# A minibinder for the N-terminal domain of DsbD

The target was a betaproteobacterial protein containing the N-terminal domain of the thiol:disulfide interchange protein DsbD. Its binding site consisted mostly of loops, with an acidic stretch lying beside a more hydrophobic segment that held a cysteine.

Target sequence: MKTQRRAFLHSVAAACLAAFCVSVQAEPDLLQPDEAFRVSARRVDARVVELEYIIAPGYHLYRDRFSFKTDNPAVTVAGVELPPPLEKFDKAMGQNMRYYTERVAVRVRLAGGNQAVKLVATAQGCAAIVGVCYAPITKAFSVPAMGGRQG

Starting minibinder, 87 residues: QPPIETDEELLRKLREVAREAPPEDRENILELIEFLKEHPELKELHRRLKHYTELYFKHKGTPEGDNYLYIIQFLYFKSYREVKARQ

In silico complex, binder last:
Amino acid sequence: MKTQRRAFLHSVAAACLAAFCVSVQAEPDLLQPDEAFRVSARRVDARVVELEYIIAPGYHLYRDRFSFKTDNPAVTVAGVELPPPLEKFDKAMGQNMRYYTERVAVRVRLAGGNQAVKLVATAQGCAAIVGVCYAPITKAFSVPAMGGRQG
Amino acid sequence: QPPIETDEELLRKLREVAREAPPEDRENILELIEFLKEHPELKELHRRLKHYTELYFKHKGTPEGDNYLYIIQFLYFKSYREVKARQ
């Protein structure tokens, strides 16, 4: 949370005055984080784990807020492959953001051999239709060694 | 948990949030409280904060509650930036 506070404050401000008298309406219900950004992981070969994020309609998942680590110091993240993102000015974040809609497959390359690991993935997104951002979401996945069990 | 109806009740509830929050979040919520006192004219911000503060208490102690705590702080930072842009 705190490391991202400065990013919020560094936005180049466009002068936008909200002087409107807004009618009293209930704030729309937000999806729970795990419903807004559903994720699963599978090992696709001895060195690569693929995470698939399914992104709810009206939600954005930010390319530059992914991070990955493992629970085993012998197995490290050697690379992350992300598909080309959309990019536009994001009113919630007050700056240009690179993001995904609908779905994104992220490929994480591991070094340190074909070992079972717990892969810890962090991602962040916003309810773009409501103009609020979610806390970063961290999930852990038990990833078996290739050739052990499929799943 | 009864609804938060007035701006005075919102401030009281946000002080409770601050007392319970981790240190970094506490500092942000305390800043928000002072910001709201200085800007009673920001009616939309007050309305949205009442909503998300109610949700925070409804879900306190869960990951969803942690998310509402983040949203409260996000709304503060966004509004702060918008006010500063007008000055």
């Amino acid at each position: 949370m705190k490391t991202q506070r400065r990013a919020f404050l560094h936005s180049v401000a466009a002068a936008c005055l909200a002087a409107f008298c807004v009618s009293v309406q209930a704030e729309p219900d937000l999806l729970q984080p795990d419903e807004a950004f559903r994720v699963s992981a599978r090992r696709v070969d001895a060195r690569v784990v693929e995470l698939e994020y399914i992104i709810a309609p009206g939600y954005h998942l930010y390319r530059d807020r992914f991070s990955f680590k493992t629970d085993n110091p012998a197995v490290t993240v050697a690379g992350v492959e992300l598909p080309p993102p959309l990019e536009k000015f994001d009113k919630a974040m007050g700056q240009n953001m690179r993001y995904y809609t609908e779905r994104v497959a992220v490929r994480v390359r591991l070094a340190g051999g074909n070992q079972a690991v717990k892969l810890v993935a962090t991602a962040q997104g916003c309810a773009a239709i409501v103009g609020v951002c979610y806390a970063p979401i961290t999930k852990a996945f038990s990833v078996p060694a290739m050739g052990g069990r499929q799943g | 948990q009864p609804p938060i109806e007035t701006d005075e009740e919102l401030l009281r509830k946000l002080r409770e949030v601050a007392r319970e929050a981790p240190p970094e979040d506490r500092e942000n919520i305390l800043e928000l409280i002072e910001f709201l006192k200085e800007h009673p004219e920001l009616k939309e911000l007050h309305r949205r904060l009442k909503h998300y503060t109610e949700l925070y208490f409804k879900h306190k102690g869960t990951p969803e509650g942690d998310n509402y705590l983040y949203i409260i702080q996000f709304l503060y930072f966004k509004s702060y930036r918008e006010v500063k842009a007008r000055q």

The binder met this site mainly with its third and fourth helices. Each step made one or two mutations in the template, meaning the best design up to that point. All structures and binding outcomes here were computed, and none was checked by experiment.

Step 1. Computed against the starting template, I71Y was strongly negative for binding. Binder I71, on helix 4, had rested against target V132, whereas the tyrosine variant could not be placed reliably on the target. A bulky ring with a polar tip may not have fitted where isoleucine did, and I71 was retained.

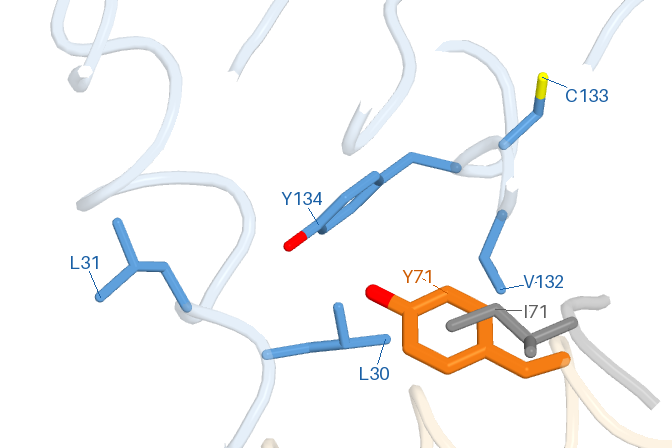
I71Y near target L30, V132 and Y134, with the old side chain in gray, the new one in orange and target residues in blue. Only one of the repeated predictions is pictured each time, with dashes for its possible hydrogen bonds; a bond that most other predictions lack is treated as absent in the text.

Step 2. The binder mutation E27K was predicted to leave affinity about the same. This helix 2 glutamate had only grazed target K2, and the lysine found no lasting partner. Although the binder's pose shifted, the charge reversal seemed to matter little and was not kept.

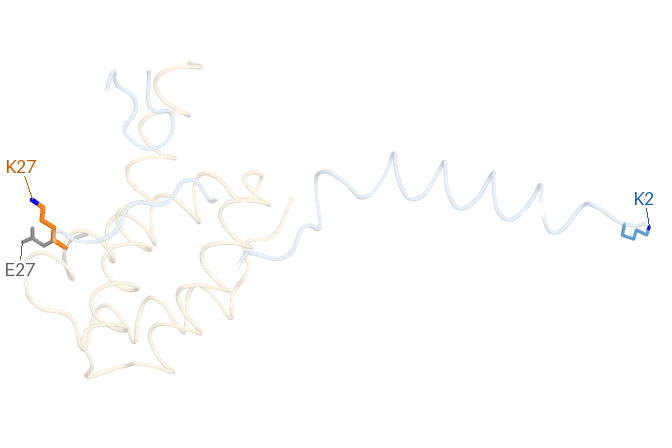
Binder mutation E27K with target K2.

Step 3. The Q73T variant was predicted to bind better and became the template. Neither glutamine nor threonine at this helix 4 position touched the target consistently, so the contacts did not explain the gain.

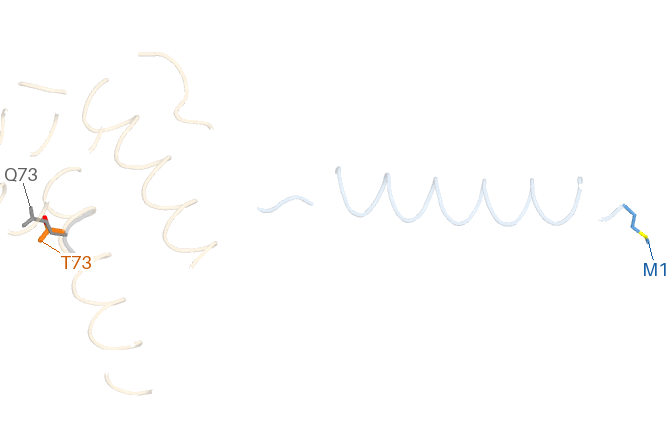
Q73T with target M1.

Step 4. What E64S did to modelled binding was improve it, and the mutation was carried forward. On helix 4, glutamate had leaned against target Q32, while serine formed a hydrogen bond with it. The benefit could have come from that bond or from removing a negative charge near the target's acidic stretch.

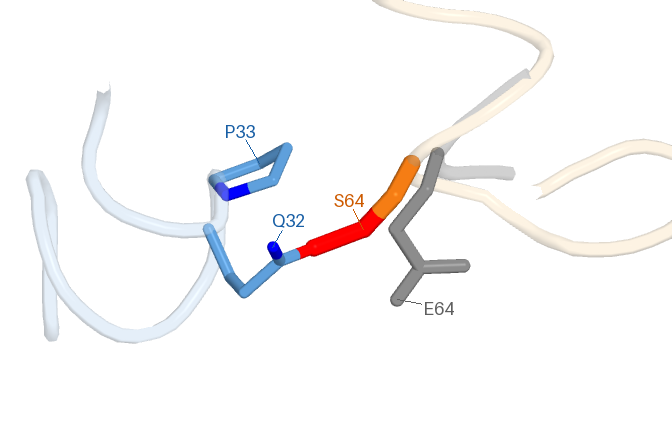
E64S beside target Q32 and P33.

Step 5. S64T seemed not to matter for predicted binding, so serine stayed. Threonine gave up the hydrogen bond and only brushed target Q32 and P33. That suggested the previous gain owed more to removing glutamate than to making the bond.

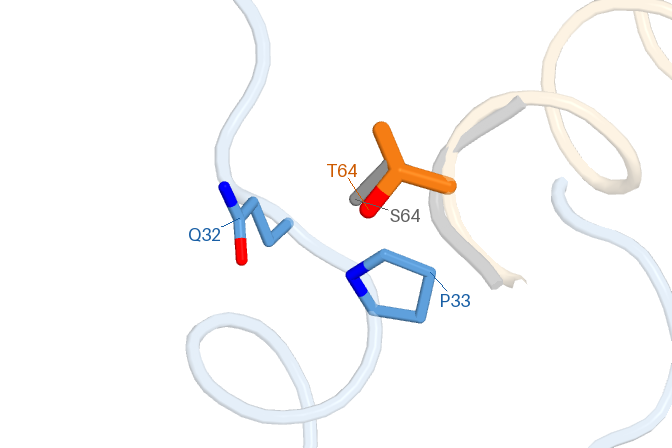
S64T beside target Q32 and P33.

Step 6. Applied together, K13T and L55K favored binding in the model, and both entered the template. Binder position 13, on helix 1, had no regular target contact before or after. On helix 3, L55 had also lacked a partner, but K55 formed a salt bridge with target D29. Elsewhere, binder S64 lost its hydrogen bond to target Q32. The new charge pair was a plausible contributor, although neither mutation was tested alone.

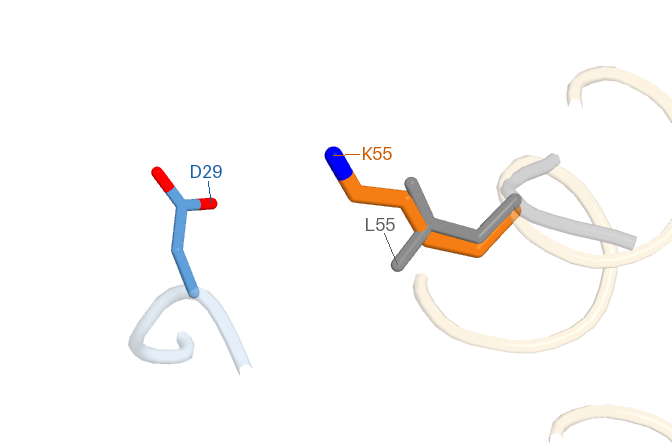
L55K with target D29.

Step 7. Compared with the template, Y52M came out negative for computed binding and was dropped. The helix 3 tyrosine had hydrogen-bonded to target E27 while lying against E27, L30 and V132. Methionine still touched the first two but lost the bond and the V132 contact. Tyrosine probably suited this spot because its hydroxyl and ring could serve acidic and hydrophobic neighbors at once.

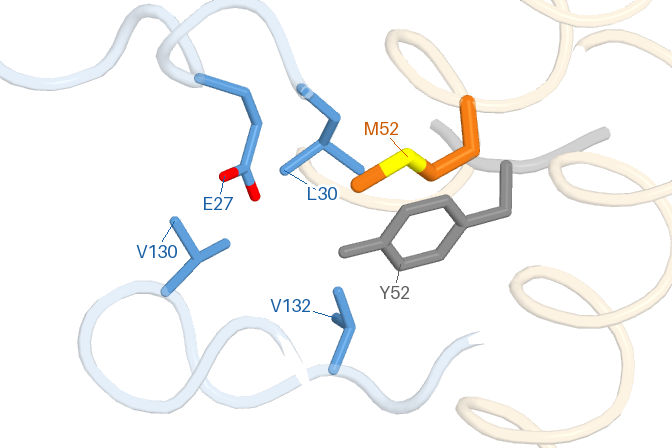
Y52M among target E27, L30, V130 and V132.

Step 8. The Y70R mutation severely compromised predicted affinity, so tyrosine stayed. From helix 4, Y70 had hydrogen-bonded to target Q124 and spread across C133, Y134, A135 and P136. Arginine kept only the A135 contact. A flexible, charged chain was apparently a poor substitute for a flat ring on this largely nonpolar surface.

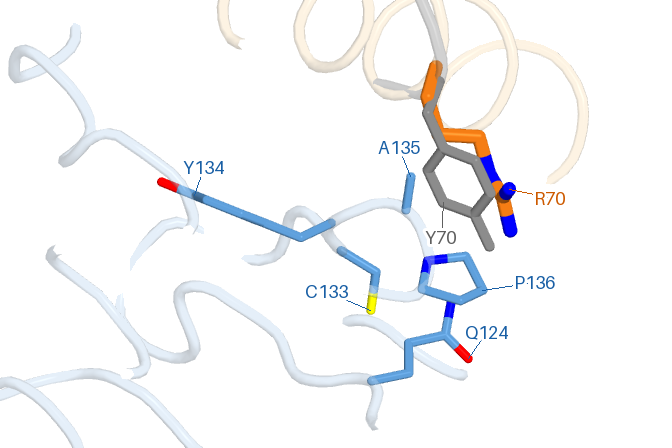
Y70R with target Q124 and C133 through P136.

Step 9. The variant combining F74V and L75P was predicted to bind far worse and was discarded. On helix 4, F74 had covered target V132 and C133, and L75 had also pressed against V132. Afterward, valine scarcely reached C133 and proline scarcely reached V132. Smaller side chains offer less hydrophobic surface, and proline tends to disrupt helices, but the two mutations' effects could not be separated.

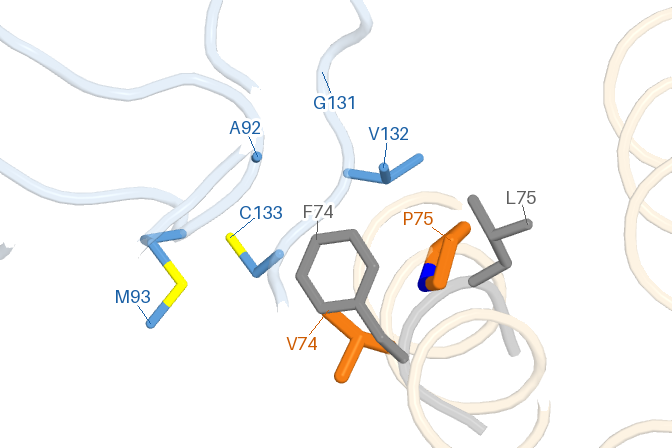
F74V and L75P near target A92, M93, V132 and C133.

Step 10. What R48H did to expected binding was reduce it, and the template stood. Binder R48, on helix 3, had lain along target E27, formed a salt bridge with it and hydrogen-bonded to the backbone of target V130. Histidine touched and hydrogen-bonded to E27 but lost the salt bridge and the V130 bond. Binder Y52 also lost its hold on E27, while binder K78 gained a hydrogen bond to the backbone of target G131. Shorter and mostly neutral, histidine probably could not span the site as arginine had.

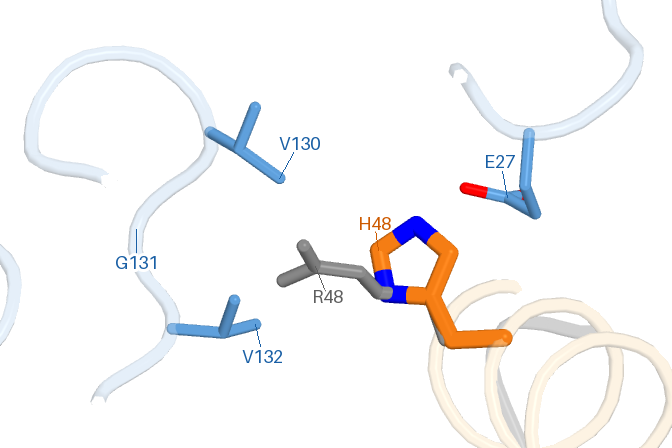
R48H with target E27 and V130 through V132.

Step 11. S64T, tried again on the newer template, still seemed not to matter for predicted binding and was left out. By now serine made only glancing contact with target Q32 and P33, and threonine did the same. Either small polar residue appeared acceptable.

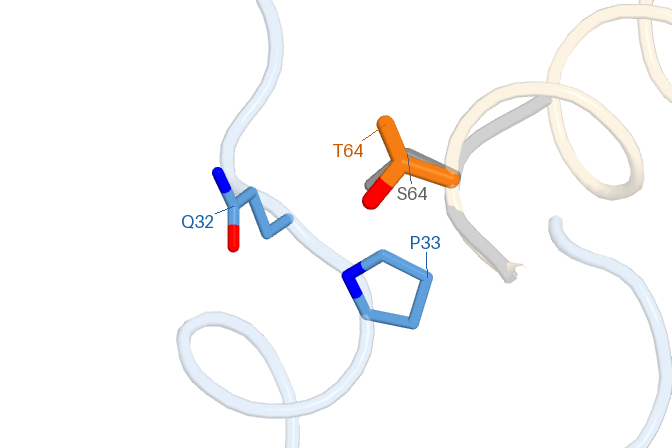
S64T next to target Q32 and P33.

Step 12. Applied to the template, K55R was neutral for modelled binding, and lysine remained. Both side chains formed a salt bridge with target D29, suggesting that positive charge counted for more than exact shape here.

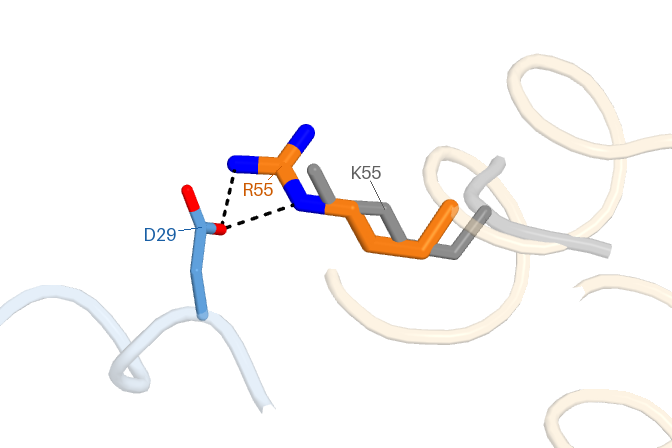
K55R with target D29.

Step 13. Computed against the template, R48V was negative for binding and was rejected. Valine hardly reached target E27 and made neither arginine's salt bridge nor its bond to target V130. Binder R47 also lost its hydrogen bond to the backbone of target Q25, and binder Y52 no longer nestled against E27. As with histidine, the result pointed to a need for length and charge at position 48.

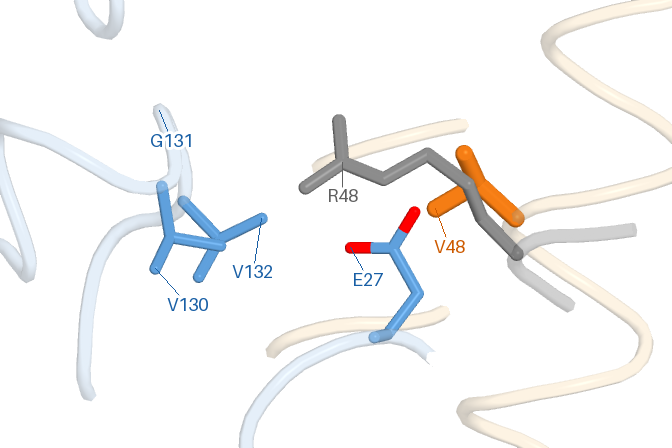
R48V with target E27 and V130 through V132.

Step 14. The K78W mutation compromised predicted affinity and was not kept. This helix 4 lysine had skimmed target K91 and A92, and tryptophan made similarly faint contact with A92 and M93. However, binder L75 lost its contact with target V132, so the large ring may have unsettled nearby packing while adding little of its own.

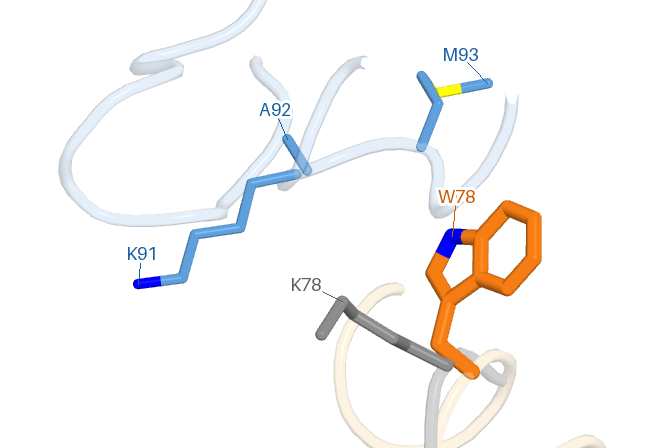
K78W near target K91, A92 and M93.

Step 15. The R47H variant was expected to bind about as well as the template, which stayed unchanged. On helix 3, arginine had rested on target Q25, hydrogen-bonded to its backbone and formed a salt bridge with target E27. Histidine preserved only the hydrogen bond, so the other contacts looked dispensable.

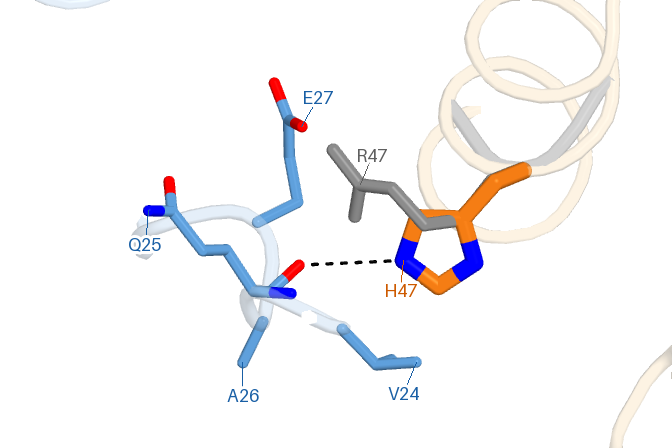
R47H beside target V24 through E27.

Step 16. What R81E did to computed binding was essentially nothing, and arginine stayed. Neither residue at this position, late in helix 4, held a contact with the target, which probably explained why reversing the charge was tolerated.

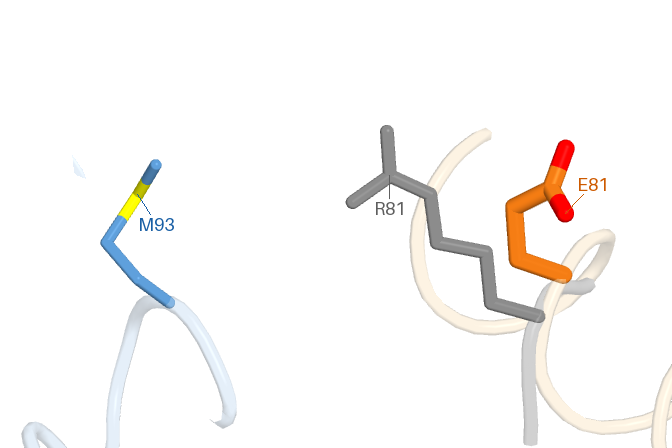
R81E with target M93.

Step 17. R47S seemed to make no difference to predicted binding and was not adopted. Serine gave up all of arginine's contacts with target Q25 and E27, including the backbone bond that histidine had preserved. Position 47 thus appeared to contribute little, perhaps because binder R48 and Y52 already engaged E27.

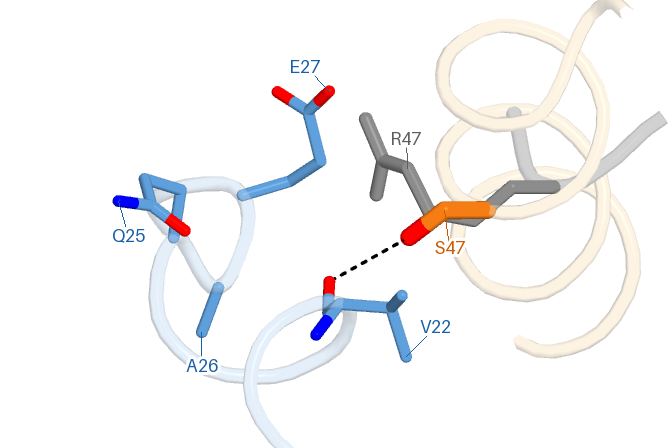
R47S near target V22, Q25, A26 and E27.

The best design overall was the template from step 6, carrying K13T, L55K, E64S and Q73T. It was predicted to bind far better than the starting design, and its interface was modelled with confidence.

Final sequence: QPPIETDEELLRTLREVAREAPPEDRENILELIEFLKEHPELKELHRRLKHYTEKYFKHKGTPSGDNYLYIITFLYFKSYREVKARQ

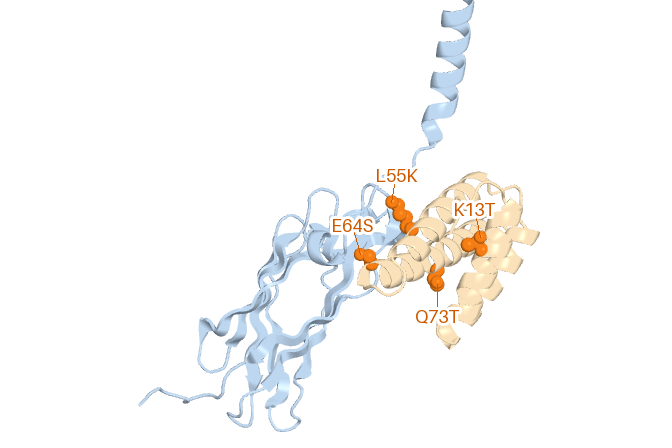
The final complex, with the target in pale blue, the binder in pale orange and side chains that differ from the start as orange spheres.

Against the target's hydrophobic segment, the predictions favored an intact helix 4 bearing tyrosine at 70, to cover target C133 through P136 and bond to Q124, and an aliphatic isoleucine at 71 against target V132. The large hydrophobic residues F74 and L75, tested only as a pair, completed that face. Against the acidic stretch, they favored arginine at 48 and tyrosine at 52 around target E27, with either lysine or arginine at 55 facing target D29.

The predictions also preferred a small, neutral residue to glutamate at binder position 64 and threonine to glutamine at 73, while binder positions 27, 47 and 81 tolerated the changes tried. They argued against the bulky aromatics tried at 71 and 78, against shortening R48, against giving up the tyrosine at 52 or 70, and against pairing a smaller residue at 74 with proline at 75.